The starting design is a nanobody set against a DUF6383 domain-containing protein from Bacteroidota. Every structure here is predicted, and each verdict on binding comes from a computed assessment of that structure's interface, with nothing measured.

Target sequence: MLGGSVVTSEVKISPTTGLSTLAAEGIYVWGERGEISIEIPDSASERTAHIYNVSGMLARTLSLQGTEGQVAVPAGIYIVRIGTAIEKVVVR

Starting nanobody: QVQLVETGGGLVQPGGSLRLSCTASGFTFSYGPMNWVRQAPGKGLEWLSRILGSGFSTKYADSVKGRFTISRDNAKNTLYLQMNSLQPDDTAVYFCARLGRGAPYSDYGSMSWGQGTQVTVSS

The predicted pose of the binder on its target:
Amino acid sequence: MLGGSVVTSEVKISPTTGLSTLAAEGIYVWGERGEISIEIPDSASERTAHIYNVSGMLARTLSLQGTEGQVAVPAGIYIVRIGTAIEKVVVR
Amino acid sequence: QVQLVETGGGLVQPGGSLRLSCTASGFTFSYGPMNWVRQAPGKGLEWLSRILGSGFSTKYADSVKGRFTISRDNAKNTLYLQMNSLQPDDTAVYFCARLGRGAPYSDYGSMSWGQGTQVTVSS
Repeated sequence: MLGGSVVTSEVKISPTTGLSTLAAEGIYVWGERGEISIEIPDSASERTAHIYNVSGMLARTLSLQGTEGQVAVPAGIYIVRIGTAIEKVVVR
Repeated sequence: QVQLVETGGGLVQPGGSLRLSCTASGFTFSYGPMNWVRQAPGKGLEWLSRILGSGFSTKYADSVKGRFTISRDNAKNTLYLQMNSLQPDDTAVYFCARLGRGAPYSDYGSMSWGQGTQVTVSS
């Protein structure tokens, strides 16, 4: 249980001040049927994705061994955080 | 601005093969997956395949597994679809597409699209 904190809006506080989005880090997230899919660049230092549900609770954690990973989740809306960067993802 | 240009379509007999190409610009091509989607006459959009930015991981719709092969050349900013064993039901406009960040795979409204290339399979 790693839930208890939500960092859903911090990326938007200062988008031009050095806070990063997943896009700026070369990280790509998207939804596939029943799963969240993530691809990171070879150069990424942060390799752990924390996946929060819409209530802000941690639903899944994924540590990427290489440049790609996926994690099964029910259909819904999630927030994926890698390091300080976050992005919303929709799963159907 | 994202630009995608598909080429390689044409008329082919049943059982034939075609190779489609898609040249990309306006984004870092190697970052993120690329997709092929088609639209048959009078039908909705059908997702076919995607390939991750690295080129090593692919997925296919059941309707094309074993017949179509997606690939990419990141040095040339080009996505490919090799289509074998084509049948009349494969007649469609074929699009390459980049899914919007965070979108579900079926959210065609968030994709960036090319203009498409026509494939016609007819005896």

Residues are numbered sequentially along each chain, without an antibody numbering scheme. The binder's CDR3 loop lies along the target strand running from Tyr28 to Glu32 and forms backbone hydrogen bonds with it. CDR1 rests on target Gly26, Tyr28 and Trp30, while CDR2 faces an acidic surface made of target Glu32, Glu35, Glu39 and Glu68. Each design below makes one swap in the binder and is compared with the parent sequence, meaning the best design up to that point.

Q: Binder Leu99 lies against target Trp30 and hydrogen-bonds through its backbone to target Tyr28. What does Leu99→Phe do?

A: Predicted affinity decreases, and leucine stays. The design cannot be placed reliably on the target, so its contacts are unknown. The rigid ring may fit poorly where leucine met the tryptophan.

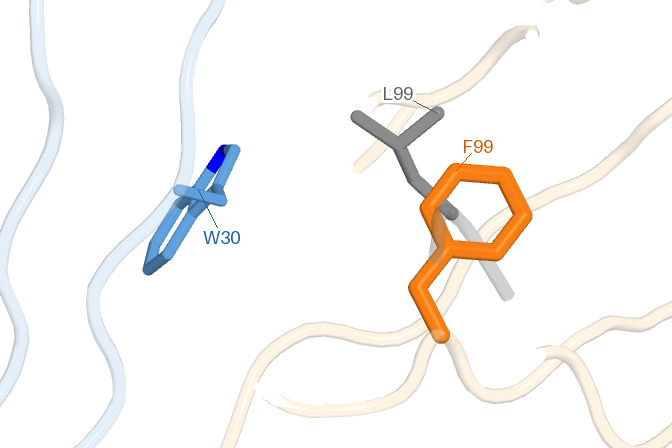
Leu99→Phe beside target Trp30, with the old side chain in gray, the new one in orange and target residues in blue. Each close-up shows one of several predicted models, with close polar atoms joined by dashes; the text goes by what most predictions agree on, which may be fewer bonds.

Q: Gly32, in the binder's CDR1, only grazes target Tyr28 and Glu39. How does Gly32→Leu fare?

A: There is a large decrease in predicted affinity, and no dependable binding arrangement emerges. Glycine has no side chain, so a likely reading is that leucine finds no room here or distorts the loop.

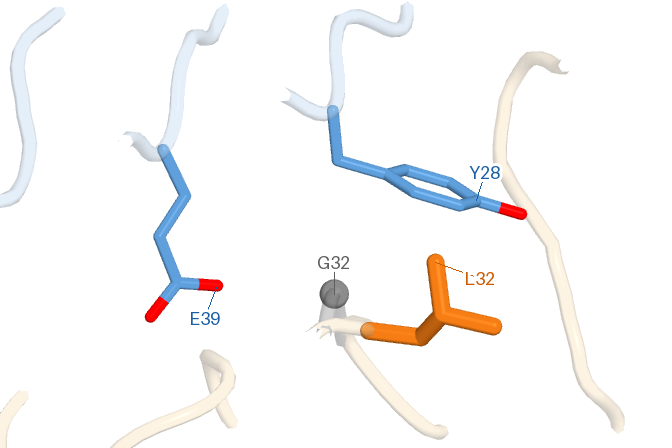
Gly32→Leu laid onto the parent's pose, with target Tyr28 and Glu39.

Q: Binder Tyr31 rests on target Gly26. What follows from Tyr31→Asp?

A: Predicted affinity is about the same, and the parent sequence is kept. The aspartate just brushes target Tyr28. Binder Arg98 loses its packing on that tyrosine, and binder Arg101 loses its packing and salt bridge with target Glu87. These contacts, like the aromatic ring, appear dispensable.

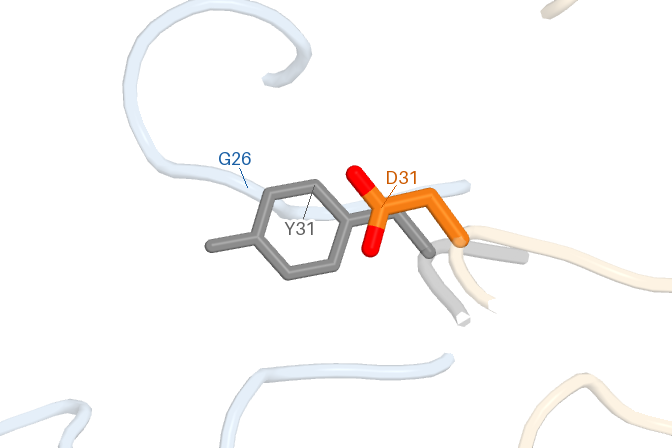
Tyr31→Asp, shown with target Gly26.

Q: Ser57, in the binder's CDR2, scarcely reaches target Glu68. What happens with Ser57→Lys?

A: Predicted affinity increases, and this design becomes the parent sequence. The lysine lies against target Glu68 and forms a salt bridge with it. Its length and positive charge probably suit an acidic group that serine was too short to engage.

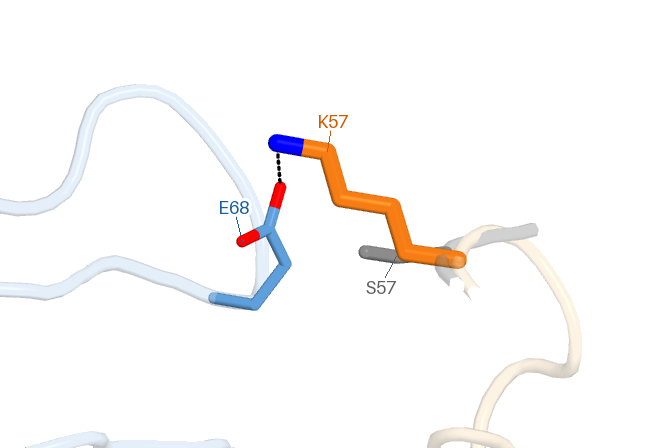
Ser57→Lys, shown with target Glu68.

Q: Binder Pro33 sits against the rings of target Tyr28 and Trp30. What is the effect of Pro33→Leu?

A: Predicted affinity decreases sharply, so proline stays. The model gives no trustworthy placement. Leucine is also nonpolar, which suggests that proline's compact shape, or its restraint on the backbone, is what counts.

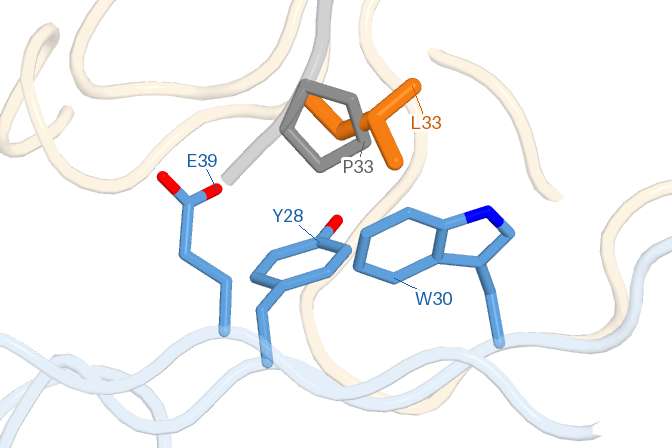
Pro33→Leu laid onto the parent's pose, with target Tyr28, Trp30 and Glu39.

Q: Binder Gly102 makes backbone-to-backbone hydrogen bonds with target Val29 and Val90. How does Gly102→Tyr compare?

A: The swap decreases predicted affinity and is dropped. The tyrosine finds no lasting contact, and the binder shifts. Its Ser54 and Leu99 lose backbone hydrogen bonds to target Glu39 and Tyr28, although new bonds form to target Glu68 and Tyr28. Such a close approach of backbones probably leaves no space for a large ring.

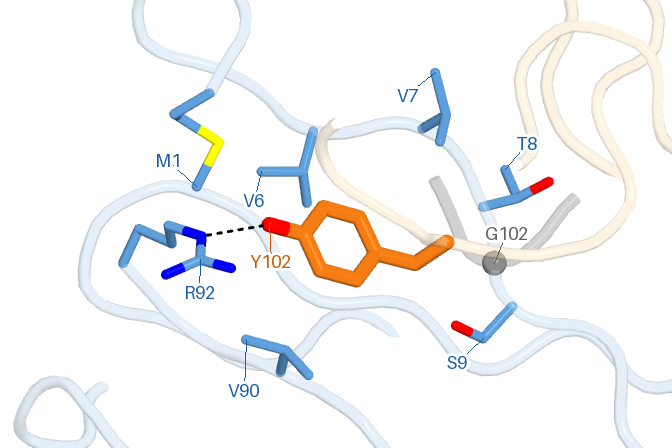
Gly102→Tyr, with target residues including Val6, Val7, Val90 and Arg92.

Q: Binder Tyr105 pairs its backbone with target Gly31, lies against target Glu32 and Arg33, and hydrogen-bonds to that arginine. What does Tyr105→Pro bring?

A: Predicted affinity decreases, leaving the parent sequence in place. The proline makes no consistent contact, the binder moves, and backbone bonds from its Leu99 to target Tyr28 and its Gly102 to target Val90 disappear. Proline lacks an amide hydrogen and constrains the chain, either of which could upset pairing with a strand.

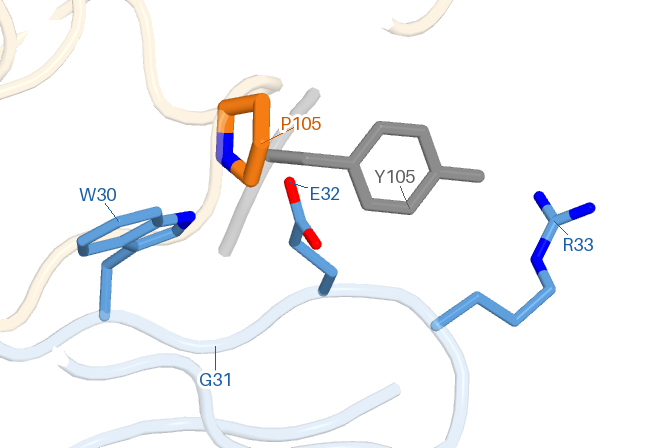
Tyr105→Pro, with target Trp30, Gly31, Glu32 and Arg33.

Q: Binder Ala103 also pairs its backbone with target Gly31. What comes of Ala103→Ser?

A: The result is a decrease in predicted affinity, and alanine is kept. The binder sits differently, with the serine only skimming target Val29, Trp30 and Gly31. Binder Leu99 and Gly102 again lose their bonds to target Tyr28 and Val90. Even one added hydroxyl may be too bulky or too polar for this spot.

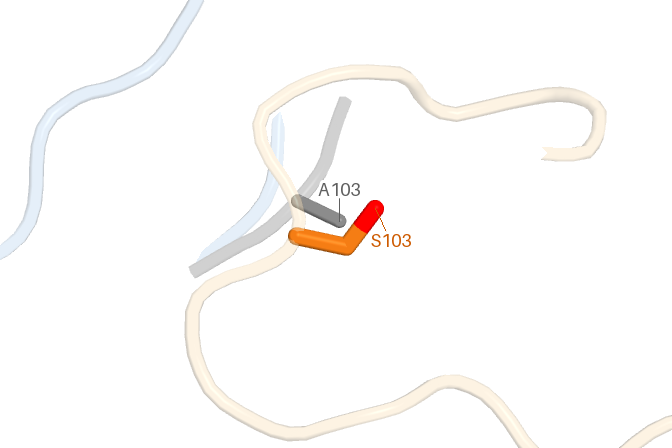
Ala103→Ser, with the parent binder laid onto the new pose and no target residue near enough to draw.

Q: Binder Pro104 leans on target Val90 and Arg92. How does Pro104→Asp turn out?

A: It increases predicted affinity, so Asp104 joins Lys57 in the parent sequence. The aspartate keeps both contacts and adds a hydrogen bond to the backbone of target Arg92, while binder Arg98 stops packing on target Tyr28. The new bond plausibly explains the gain. A negative charge near the arginine may also help, though no salt bridge is seen.

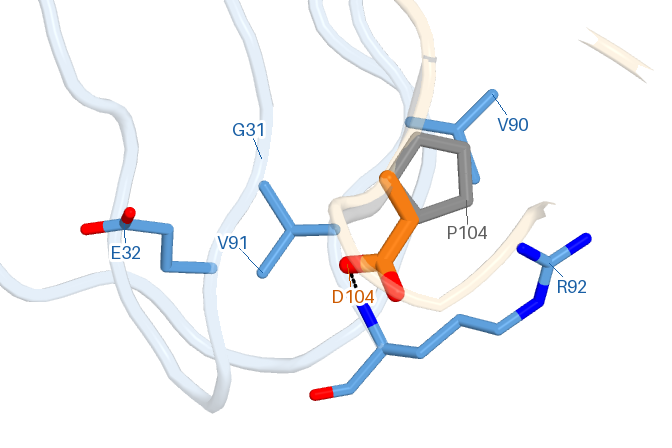
Pro104→Asp, with target Gly31, Glu32, Val90, Val91 and Arg92.

Q: Binder Lys57 has its salt bridge with target Glu68. With Asp104 now in the binder, what does Lys57→Ser do?

A: Predicted affinity decreases, and lysine is retained. Serine hardly reaches the glutamate, and binder Ser54 loses a hydrogen bond to target Glu39. Some packing gained in CDR3 does not compensate. The charge pair thus seems useful in both backgrounds.

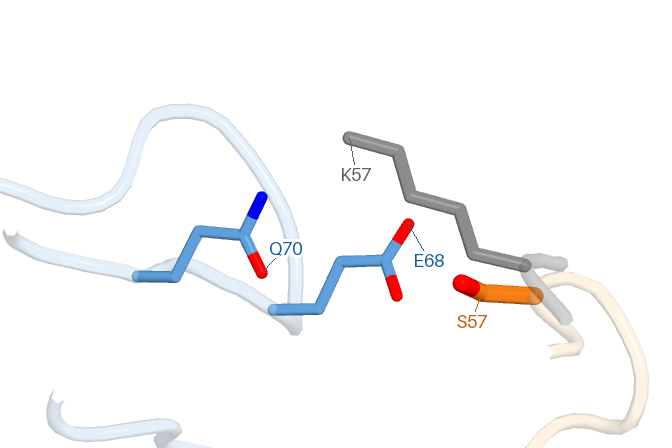
Lys57→Ser, with target Glu68 and Gln70.

Q: Binder Phe56 makes only glancing contact with target Thr67. What about Phe56→Asn?

A: Predicted affinity is essentially unchanged, and the swap is not carried forward. The asparagine has no stable partner on the target. This position probably lies too near the edge of the interface for the difference to matter.

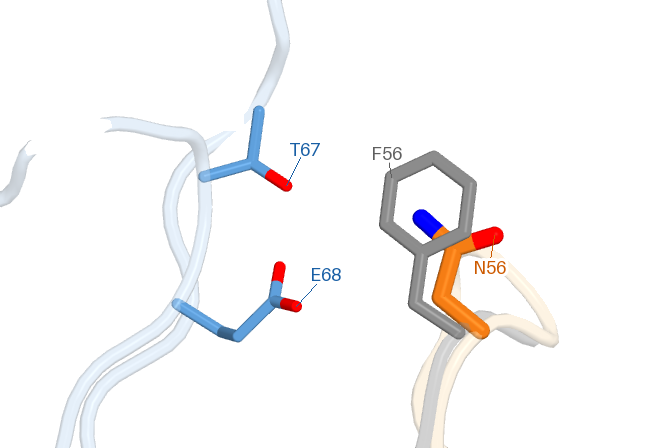
Phe56→Asn, with target Thr67 and Glu68.

Q: Binder Leu52 nestles among target Trp30, Glu39 and Glu68. Where does Leu52→Ser lead?

A: Predicted affinity decreases, so leucine remains. The serine hydrogen-bonds to target Glu68 but gives up the packing. Binder Lys57 loses its salt bridge, and binder Ser54 trades its bonds to target Glu39 for one to Glu68. New polar contacts seem a poor substitute for a well-fitted nonpolar side chain against the tryptophan.

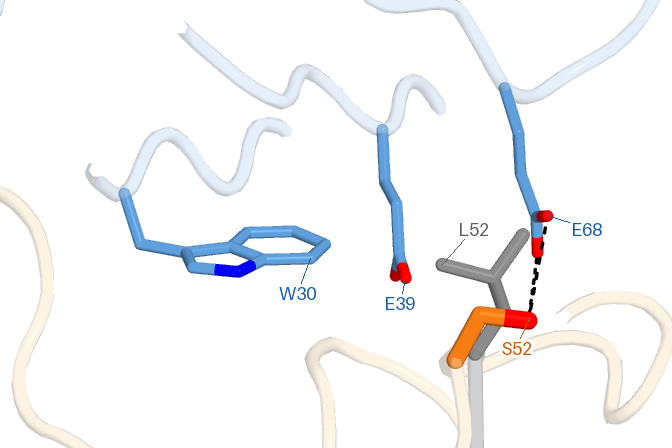
Leu52→Ser, with target Trp30, Glu39 and Glu68.

Q: Met111, in the binder's CDR3, has no persistent contact with the target. What results from Met111→Tyr?

A: Predicted affinity increases greatly, and Tyr111 enters the parent sequence. The tyrosine has no persistent target contact either. Elsewhere, the binder's framework now meets target Arg33 through packing by Trp47 and a backbone hydrogen bond from Tyr60, and binder Arg50 presses on target Glu32. Direct contact cannot explain the gain; perhaps the ring steadies CDR3 in a shape that lets the nanobody sit closer.

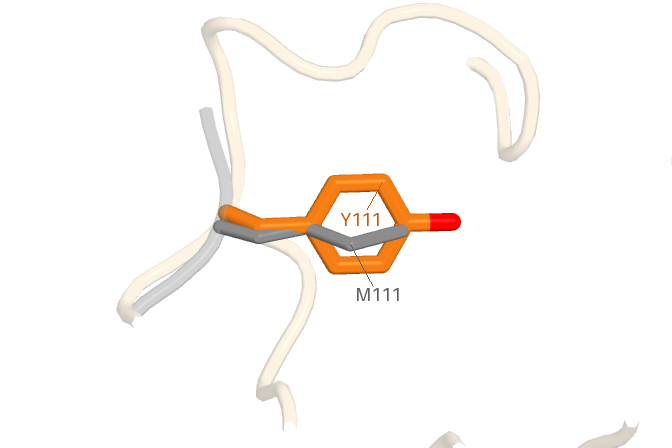
Met111→Tyr, with no target residue near enough to draw.

Q: Binder Leu99 still touches target Trp30 and bonds to target Tyr28. How does Leu99→Phe fare in this updated parent sequence?

A: Predicted affinity decreases steeply, and the swap is set aside. The binder shifts, leaving the phenylalanine in only faint contact with target Tyr28. Binder Trp47 and Arg50 also lose their recent packing. With a loss in both backgrounds, the ring itself is probably a poor fit.

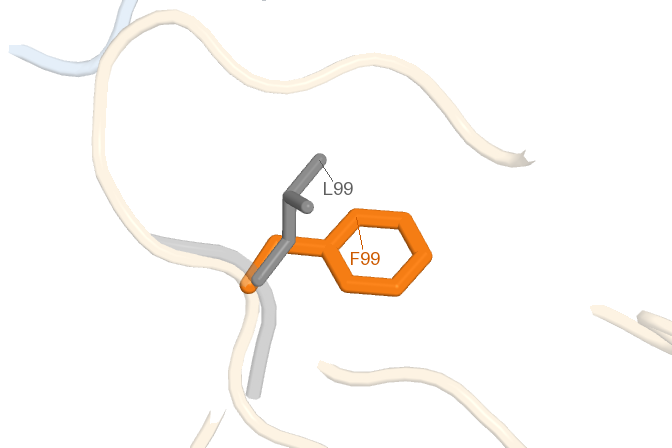
Leu99→Phe, with the parent binder laid onto the new pose and no target residue near enough to draw.

Q: Binder Tyr105 pairs with the backbone of target Gly31 and lies on target Glu32 and Arg33. What does Tyr105→Phe do?

A: Predicted affinity holds about level, and tyrosine stays. Phenylalanine makes the same backbone bond and the same packing. Taken with the proline design, this suggests that the hydroxyl is optional so long as the ring and the backbone pairing survive.

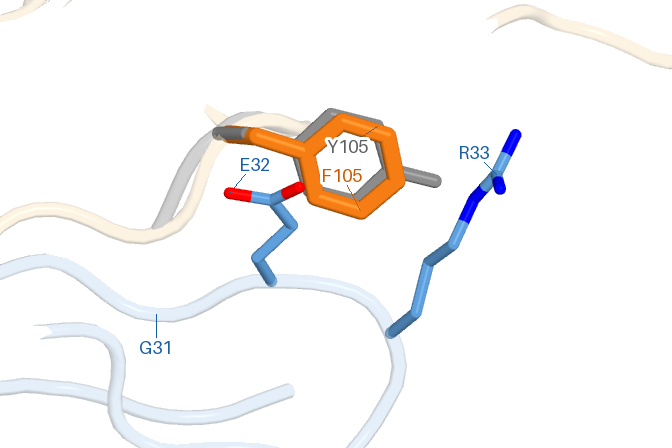
Tyr105→Phe, with target Gly31, Glu32 and Arg33.

Q: Binder Leu52 contacts target Trp30, Glu39 and Glu68. What happens with Leu52→Phe?

A: A large decrease in predicted affinity follows, and leucine is kept. The ring touches the same residues and also reaches target Ser37 and Gln70. However, binder Ser54 loses its bonds to target Glu39, and binder Trp47 comes off target Arg33. The extra bulk probably displaces its neighbors, so touching more of the target need not mean a better fit.

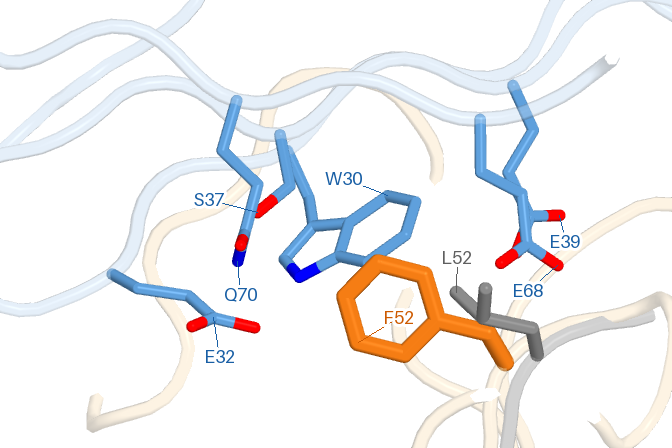
Leu52→Phe, with target Trp30, Glu32, Ser37, Glu39, Glu68 and Gln70.

Q: Binder Pro33 lies against target Tyr28 and Trp30. How does Pro33→Met compare?

A: Predicted affinity decreases heavily, and the parent sequence stands. No reliable pose is found. Flexible methionine fares poorly just as branched leucine did, supporting the idea that this site prefers proline's small, rigid ring.

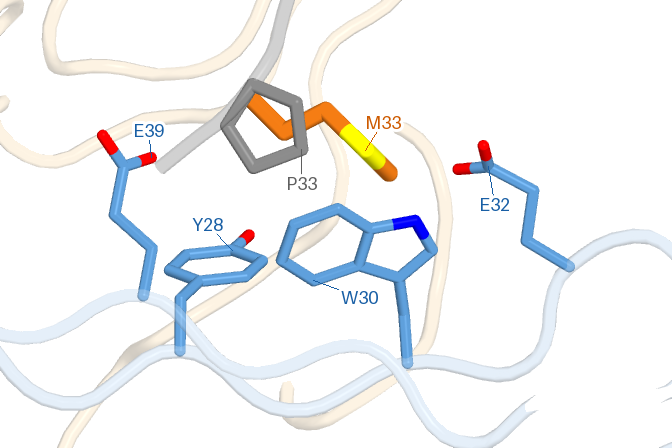
Pro33→Met laid onto the parent's pose, with target Tyr28, Trp30, Glu32 and Glu39.

Q: Binder Ser54 hydrogen-bonds to target Glu39 through both backbone and side chain. What is the effect of Ser54→Asn?

A: There is no appreciable change in predicted affinity, and serine stays. Asparagine keeps the backbone bond while its side chain bonds to target Thr67 instead. One polar contact may simply stand in for the other.

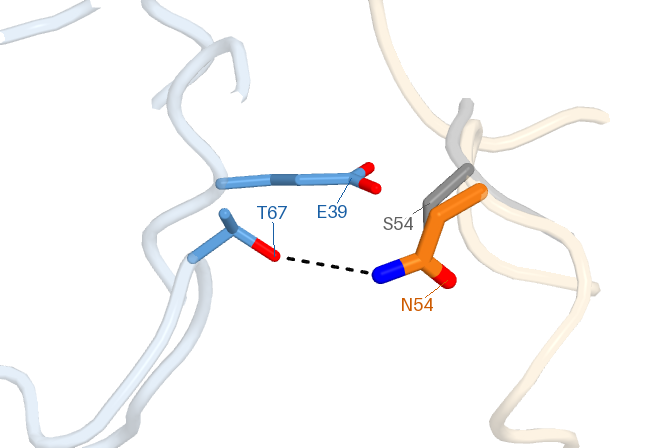
Ser54→Asn, with target Glu39 and Thr67.

The best design overall carries Ser57→Lys/Pro104→Asp/Met111→Tyr. Its predicted affinity is far higher than the starting design's, and its interface is modelled with confidence.

Final nanobody: QVQLVETGGGLVQPGGSLRLSCTASGFTFSYGPMNWVRQAPGKGLEWLSRILGSGFKTKYADSVKGRFTISRDNAKNTLYLQMNSLQPDDTAVYFCARLGRGADYSDYGSYSWGQGTQVTVSS

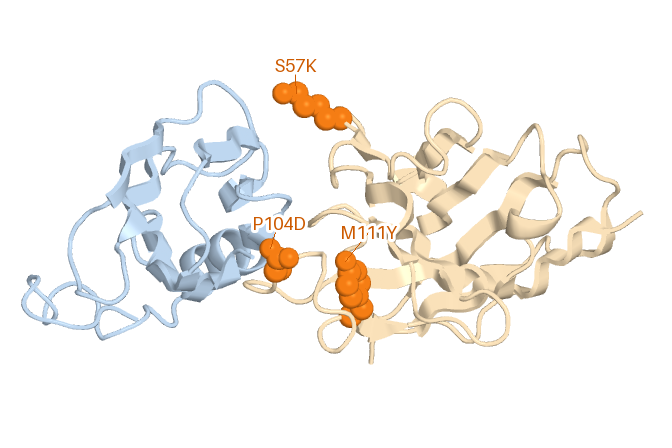
The whole final complex, with the target in pale blue, the binder in pale orange and the side chains of Ser57→Lys/Pro104→Asp/Met111→Tyr as orange spheres.

Against this target, the predictions favor a CDR3 whose backbone pairs closely with target Val29, Gly31 and Val90. In the binder, that means small Gly102 and Ala103, an aromatic tyrosine or phenylalanine at 105, and Asp104 to reach the backbone of target Arg92. They also strongly favor binder Tyr111, which seems to act indirectly.

Around target Tyr28 and Trp30, the preference is for nonpolar side chains of matching size: binder Pro33, Leu52 and Leu99, with Gly32 alongside. On the acidic surface, binder Lys57 is favored opposite target Glu68. Binder Arg50 and Lys59 also form salt bridges there, though neither is varied. Binder positions 31, 54 and 56 tolerate the polar swaps tried.

The predictions disfavor larger side chains at binder positions 32, 33, 52, 99, 102 and 103, serine at 52 or 57, and proline at 105.